# Recognizing a helical surface on a cyclic di-GMP-binding protein

A patch of hydrophobic side chains bordered by charges poses a double problem: a binder must shield the nonpolar surface from water without burying the neighboring charges unpaired. The target here, a cyclic diguanosine monophosphate-binding protein from Pseudomonadota, presents such a patch on its C-terminal helices. The binder is a 93-residue miniprotein. All structures and binding effects described here are computed, so they are plausible estimates rather than measurements.

Target sequence: MNIPSQGCQRLFSRVPFHAPVRLHLTNQTLDVELLDIALRGALVRIDTAAPVALQEPCRLVLPLATEEDSIEMHGVVVHLEGPNVGISCQDIDVASLTSLRRLLELNTGDAELMDRELSLLFAKR

Starting binder: QKIDANAIQDGDIVNLVIFLEWPKSEKAKDAEKRIRRAVKKIVKKAAGVDLEDAYTKMMVSDKSNVLFLFVSYEADDETAEKLSEELEILKQQ

Predicted starting complex, target first:
């Protein structure tokens, strides 16, 4: 899956969403706080002095209310600012995408917006 | 089963976003064939486009019995109402 790295970042609705998430990095796994989430990526807060590098591959796991459901996002670190780490989604499986679409729909109130954003990620322009 | 479908017009390009949650009694391969066949008929009927000439991407989870099918093709604005009608029929199945 190729996500455009250029253009207006506001093309993808960011939903403030605070939850514990697990962040798997190259040589470490961290329990961190999700701050916001979108189809294109996520922002997390890491309160430890753990080394994190730009372009480092990572996997974000957000457990949902039922343990059967989770959102697992494969990406890269694209932003570092103090304790805040921005992650760009590079790959996501269908089950996670289904759950993420539902989470964003519930928080934005707009299912058609979510499908428009999905087309930006996955359909040919 | 649950089907969602949306068409998004972007200039001369039509993008379809199709979601299918199929019943557990159906095999994933059968669900894939069924939805692809249905969408092929819709695109041909609404726009005269053969699906094999369109961009398609399917993402499938056998475990969760869900898939997304993305389709992109060129069409003029005159096909939009017909496409919308066909997509509503699909969603009722």
């Amino acid at each position: 899956m190729n996500i455009p790295s250029q253009g207006c970042q506001r093309l993808f609705s960011r939903v403030p969403f605070h939850a514990p998430v697990r962040l798997h990095l190259t040589n470490q796994t961290l329990d961190v706080e999700l701050l916001d989430i979108a189809l294109r990526g996520a922002l997390v807060r890491i309160d430890t002095a753990a080394p994190v590098a730009l372009q480092e591959p990572c996997r974000l796991v957000l457990p949902l209310a039922t343990e059967e459901d989770s959102i697992e996002m494969h990406g890269v670190v694209v932003h570092l600012e103090g304790p805040n780490v921005g992650i760009s989604c590079q790959d996501i499986d269908v089950a996670s995408l289904t759950s993420l679409r539902r989470l964003l729909e519930l928080n934005t109130g707009d299912a058609e917006l979510m499908d428009r954003e999905l087309s930006l990620l996955f359909a040919k322009r | 089963q649950k089907i969602d479908a949306n068409a998004i017009q972007d200039g001369d390009i039509v993008n379809l976003v199709i979601f299918l949650e199929w019943p557990k009694s159906e095999k994933a391969k059968d669900a894939e064939k069924r939805i692809r066949r249905a969408v092929k008929k819709i695109v041909k009927k609404a726009a005269g486009v053969d699906l094999e000439d369109a961009y398609t991407k399917m993402m499938v989870s056998d475990k969760s019995n869900v898939l997304f099918l993305f389709v992109s093709y060129e069409a003029d604005d005159e096909t939009a109402e017909k496409l919308s009608e066909e997509l509503e029929i699909l969603k009722q199945q």

Among the residues discussed, those numbered above 90 belong to the target and the rest to the binder. The binder initially lays its β-strands across the helices. Phe19, Met59, Phe68 and Phe70 cover a surface formed by target Val94, Leu97, Thr98, Leu118 and Phe122, while Asp4, Asn6 and Asp10 pair with Arg101, Asp115 and Arg125, respectively. Each design is compared with its parent, the best design up to that point.

## Ile8→Phe/Trp22→Phe/Ser61→Asn

This variant looks like a far worse binder than the parent in the prediction. In the parent, Ile8 rests against target Arg116, Ser61 touches Val94, and Trp22 lies in a loop without lasting target contact. The variant has no reliable bound arrangement. The larger side chains at 8 and 61 may crowd the interface, but the three edits cannot be separated.

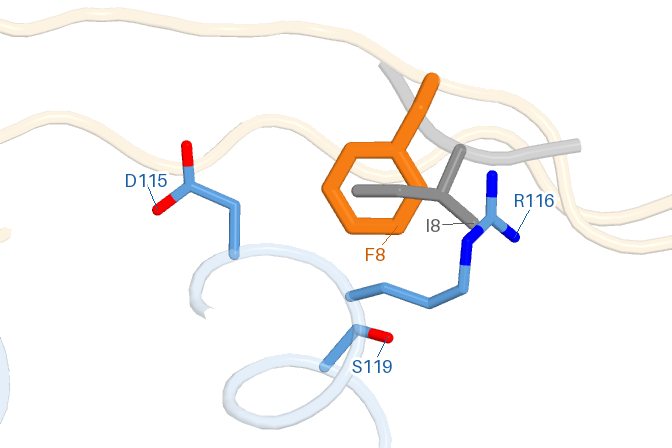
Ile8→Phe near target Asp115, Arg116 and Ser119, with the old side chain in gray, the new one in orange and target residues in blue. Dashes in these pictures mark polar contacts in a single prediction; only those that persist from model to model count as bonds in the text.

## Lys57→Phe/Phe68→Asn

With these edits, predicted binding is greatly diminished. Phe68, on the fourth strand, spans target Val94, Leu97, Thr98, Arg101 and Leu118, and Lys57 lies against Phe122. No convincing complex remains. A small amide is probably a poor substitute for a ring amid so much nonpolar surface, and a new ring at 57 does not rescue the pair.

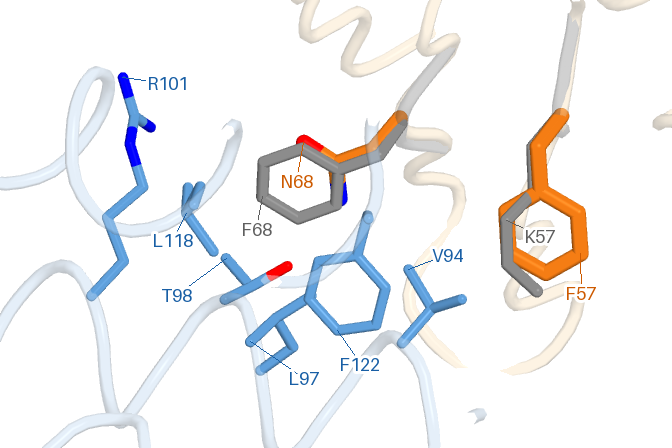
Phe68→Asn and Lys57→Phe, laid onto the parent's pose, with target Val94, Leu97, Thr98, Leu118 and Phe122.

## Asn6→Arg/Asp10→Gln/Tyr55→Gln

This design is predicted to underperform the parent by a wide margin. The edits alter a hydrogen bond donor to target Asp115 (Asn6), the salt-bridge partner of Arg125 (Asp10), and a ring that bonds to the Phe122 backbone while covering Ala123 and Lys124 (Tyr55). The binder's placement becomes uncertain. Arginine could in principle pair with Asp115, but it also brings positive charge near Arg116.

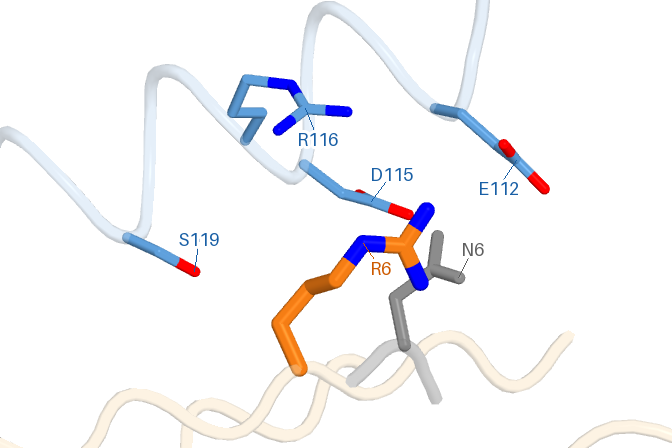
Asn6→Arg beside target Glu112, Asp115, Arg116 and Ser119.

## Asp10→Leu/Phe70→Trp

The modelled variant looks much weaker than the parent. Leucine cannot reproduce the salt bridge from Asp10 to target Arg125, and tryptophan enlarges a ring already seated against Leu118 and Phe122. Either lost charge pairing or crowding could explain why no dependable pose emerges.

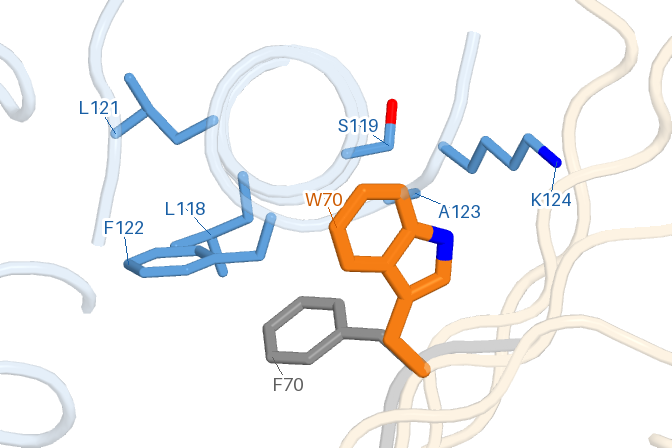
Phe70→Trp, laid onto the parent's pose, among target residues including Leu118, Phe122 and Ala123.

## Asp10→Glu/Phe70→Thr

In the presence of this pair, computed binding falls sharply. Glutamate retains the charge that meets target Arg125, though with a longer reach, whereas threonine gives up most of the surface that Phe70 offers Leu118 and Phe122. The missing ring is the likelier cause of the ill-defined complex, but neither edit is tested alone.

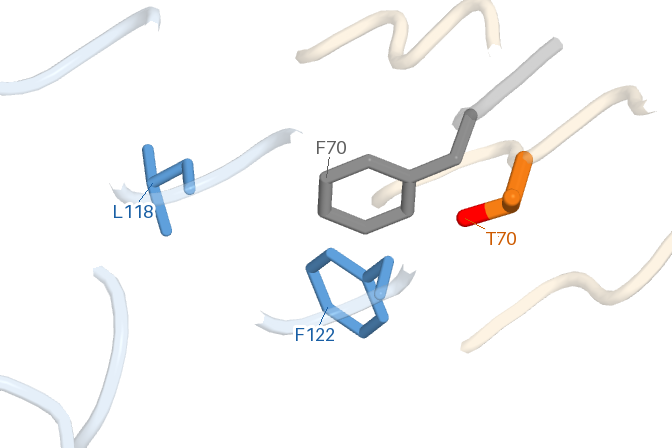
Phe70→Thr next to target Leu118 and Phe122.

## Asp10→Asn/Asn15→Leu

The binder is expected to perform far below the parent. Asparagine keeps the shape of Asp10 but removes the charge facing target Arg125, and leucine replaces an amide that touches Ala123. The binder no longer settles in a clear position. Every design altering Asp10 fares badly, which suggests that it matters in the starting pose, although each carries other edits.

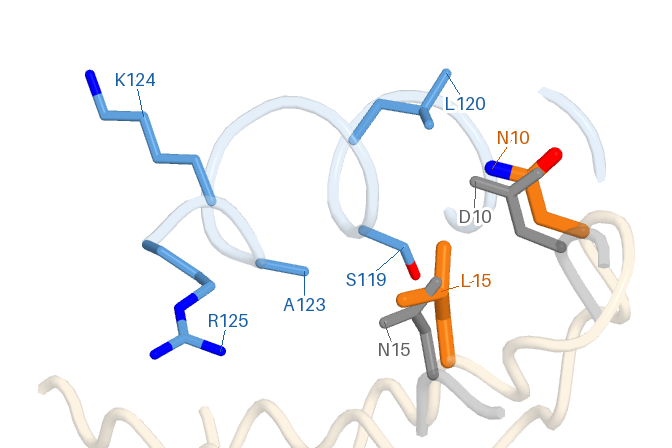
Asn15→Leu and Asp10→Asn near target Ser119, Ala123, Lys124 and Arg125.

## Tyr55→His/Ser72→Pro

This variant looks like a much poorer binder in the model. Tyr55 and Ser72 hydrogen-bond to the target backbone at Phe122 and Lys124, respectively. Histidine has a shorter reach than tyrosine, and proline lacks both a hydroxyl and a backbone NH and tends to distort strands. The absence of a credible pose may reflect disruption of this edge of the interface.

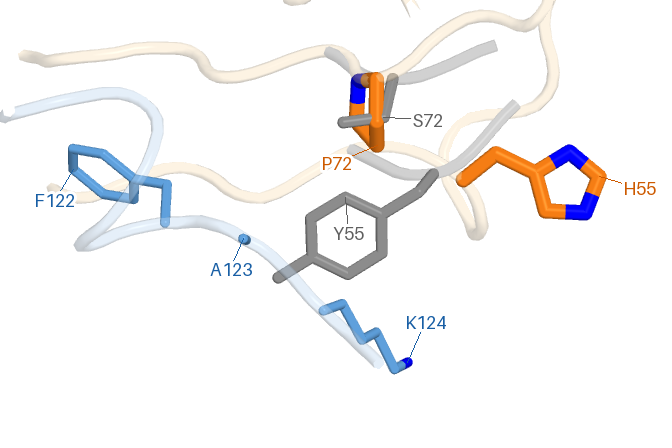
Tyr55→His and Ser72→Pro beside target Phe122, Ala123 and Lys124.

## Asn15→Val/Tyr55→Phe

With these edits, predicted binding drops steeply. Phenylalanine keeps the ring that covers target Ala123 and Lys124 but loses the hydroxyl able to bond to the Phe122 backbone. Valine removes the amide beside Ala123. No trustworthy complex results, suggesting that nonpolar contact alone does not suffice here.

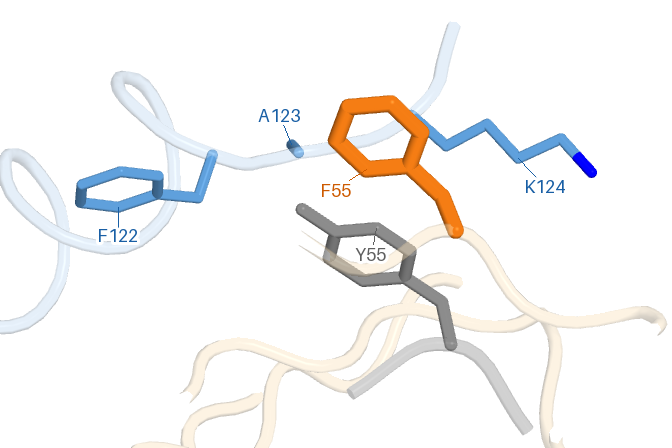
Tyr55→Phe near target Phe122, Ala123 and Lys124.

## Ser64→Ala/Tyr73→Phe

This design is predicted to outperform the parent by a wide margin, and it becomes the new parent. Each edit removes a hydroxyl, yet loop residue 64 only grazes target Ala95 before and after, and residue 73 has no persistent target contact.

The differences appear elsewhere. Ile8 gains contact with Asp115, Phe19 reaches Arg101, and Asn15 hydrogen-bonds to Ser119. Asn15 and Tyr55 leave Ala123, and Ser61 draws away from Val94. The binder may have reseated through a change in its own packing or loop shape, but the local contacts do not explain the gain.

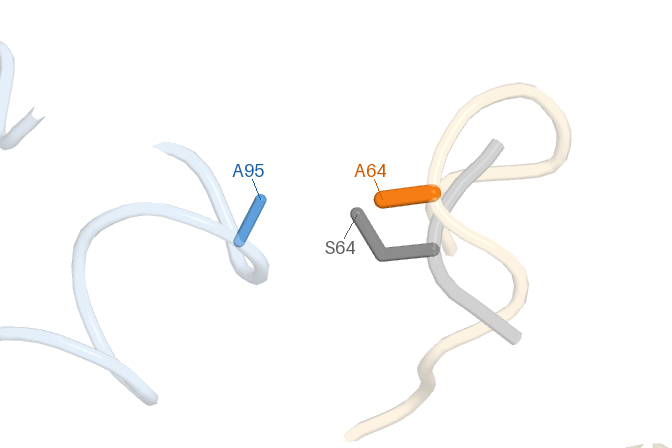
Ser64→Ala beside target Ala95.

## Asp4→Gly/Asn6→Ser/Ile8→Leu

The modelled variant looks far worse than the parent. Gly4 loses the salt bridge to target Arg101, although it also removes a charge lying close to Glu105. Ser6 touches Asp115 and Arg116 without the hydrogen bond of Asn6, and Leu8 shifts from those residues to Ser119 and Leu120. The first strand thus stays in contact but loses its polar anchors, a plausible source of the decline.

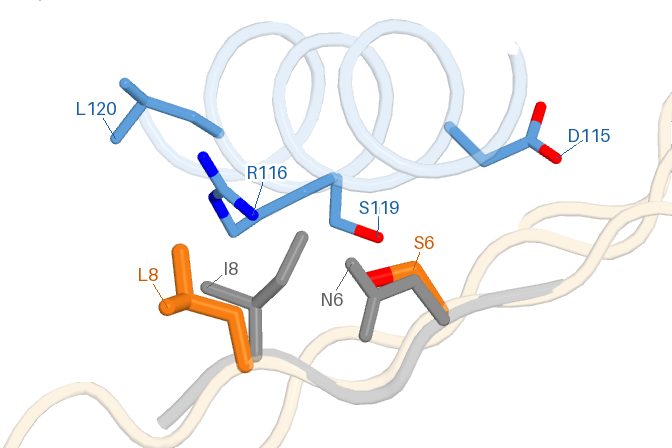
Ile8→Leu and Asn6→Ser near target Asp115, Arg116, Ser119 and Leu120, with the old binder laid onto the new pose.

## Trp22→Ile/Val66→Leu

In the presence of this pair, predicted binding is enhanced, and both edits are carried forward. Val66 touches only target Val94, whereas the longer leucine also reaches Ala95 and Thr98. Residue 22 still makes no regular target contact, and the Asn15 hydrogen bond to Ser119 disappears. Broader nonpolar coverage by Leu66 is the most direct explanation, though Ile22 could act through the fold.

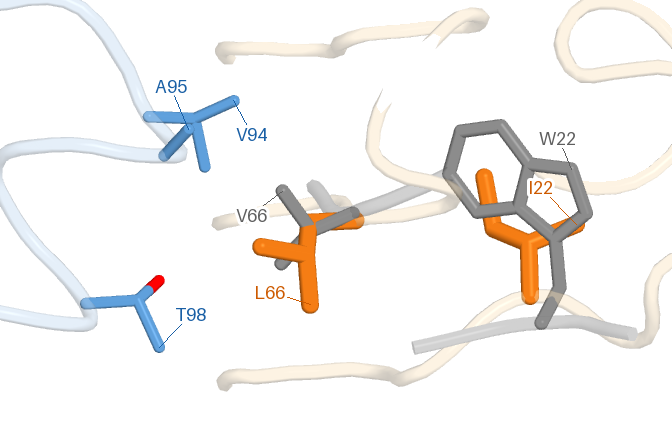
Val66→Leu and Trp22→Ile, with target Val94, Ala95 and Thr98.

## Ile8→Val/Val17→Ile/Thr79→Glu

The binder is computed to outperform the parent and takes its place. Ile8, which by now touches only target Asp115, gives way to a valine that meets both Asp115 and Arg116. Residue 17, now against Leu118, keeps that contact with an added carbon. Glu79 sits on a helix without steady target contact, and Phe19 loses Arg101. Both strand edits preserve β-branching, which suits a sheet, and together they may refine the fit.

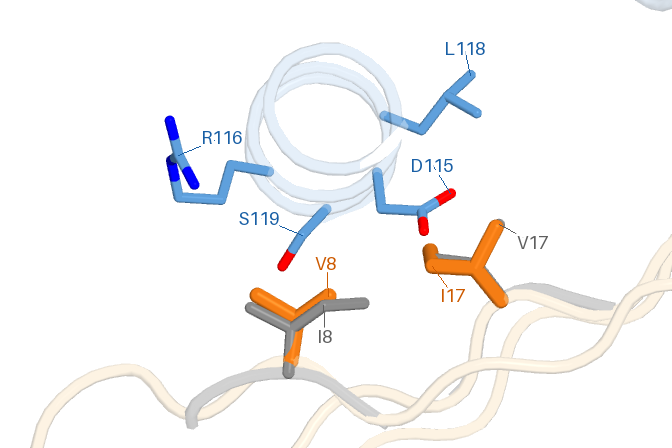
Ile8→Val and Val17→Ile with target Asp115, Arg116, Leu118 and Ser119.

## Leu69→Phe/Glu85→Ala

This variant looks neither better nor worse than the parent in the prediction, and it is not retained. Neither position engages the target before or after. Strand side chains alternate between faces, so residue 69 presumably points away from the surface that its neighbors Phe68 and Phe70 cover.

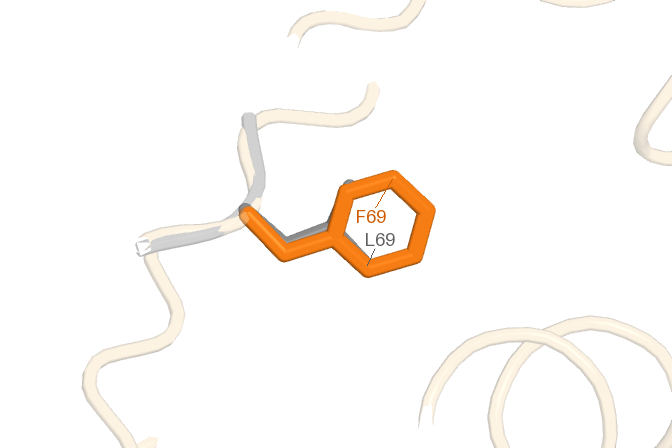
Leu69→Phe, with no target residue near enough to be drawn.

## Val8→Leu/Ala64→Val/Phe70→Trp

With these edits, expected binding is severely diminished. All three add bulk: at 8 against target Asp115 and Arg116, at 64 near Ala95, and at 70, which now lies on Phe122 and Ala123. The complex cannot be placed with confidence. Leu8 and Trp70 each appear in an earlier unfavorable design, consistent with limited room, though neither is isolated.

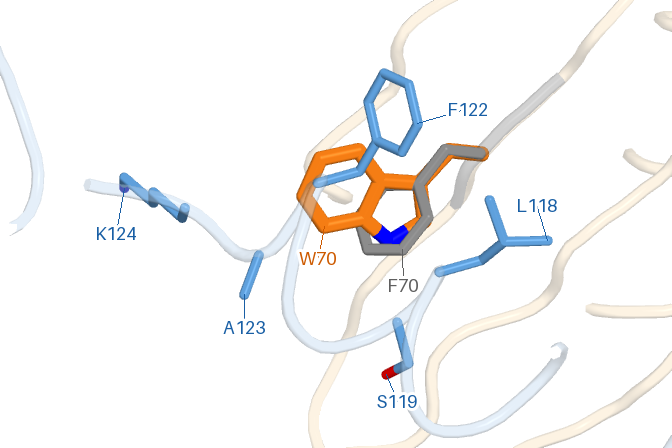
Phe70→Trp, laid onto the parent's pose, near target Leu118, Phe122, Ala123 and Lys124.

## Val8→Thr/Ala64→Ile

This design is predicted to underperform the parent. Thr8 keeps the contacts with target Asp115 and Arg116 and adds a hydrogen bond to Ser119. Ile64 presses against Ala95, and Phe19 regains Arg101. However, Met59 loses Leu97 and Leu66 loses Ala95. The new contacts may come at the expense of hydrophobic packing, and an exposed hydrogen bond often gains little over bonding to water.

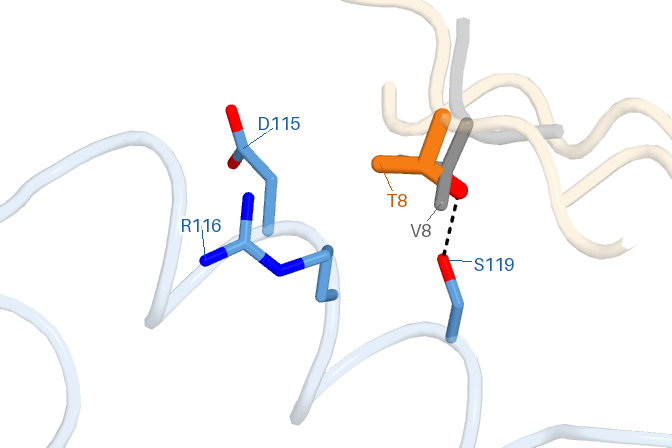
Val8→Thr near target Asp115, Arg116 and Ser119.

## Ser61→Asn/Leu67→Lys/Phe68→Asn

The modelled variant looks far weaker than the parent. Ser61 and Leu67 merely brush target Val94, but Phe68 now covers Leu97 and Phe122. As before, a design with Asn68 yields no well-defined complex. Loss of the ring is a likely cause, and Lys67 may also put a charge into the binder's core.

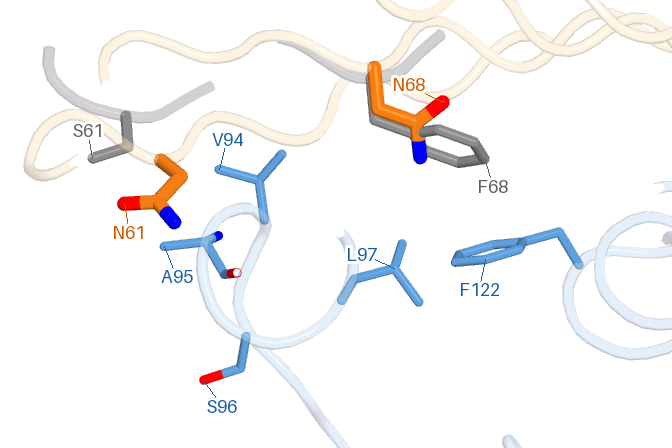
Phe68→Asn and Ser61→Asn, laid onto the parent's pose, with target Val94, Ala95, Leu97 and Phe122.

## The resulting binder

The best design carries Ile8→Val/Val17→Ile/Trp22→Ile/Ser64→Ala/Val66→Leu/Tyr73→Phe/Thr79→Glu. It is predicted to bind far better than the starting binder, with a confidently modelled interface.

Final binder: QKIDANAVQDGDIVNLIIFLEIPKSEKAKDAEKRIRRAVKKIVKKAAGVDLEDAYTKMMVSDKANLLFLFVSFEADDEEAEKLSEELEILKQQ

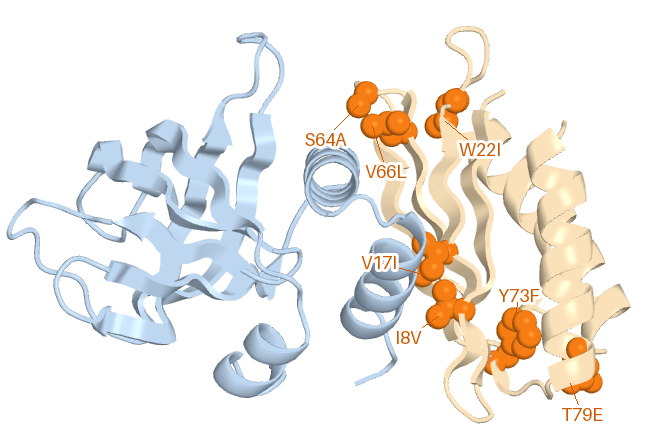
The final complex, with the target in pale blue, the binder in pale orange and side chains that differ from the start as orange spheres.

## What the target asks of a binder

The predictions favor a continuous nonpolar face over target Val94, Leu97, Thr98, Leu118 and Phe122. Binder Phe19, Phe68 and Phe70 supply the rings, and Ile17, Met59 and Leu66 fill in around them, with Lys57 lying along Phe122.

At the rim, they favor a carboxylate at binder position 4 for target Arg101, an amide at 6 for Asp115, and a compact valine at 8. Asn15 meets Ser119, and Tyr55 meets Lys124. Asp10 and Ser72 are prudent to keep, although their initial contacts do not persist. Ala64 and Phe73 together bring the one large predicted gain, by an unclear route.

The predictions argue against small polar residues at 68 or 70, tryptophan at 70, added bulk at 8 or 64, and removal of the rim's polar groups. Because every design combines edits, these preferences are firmer for the combinations than for any single position.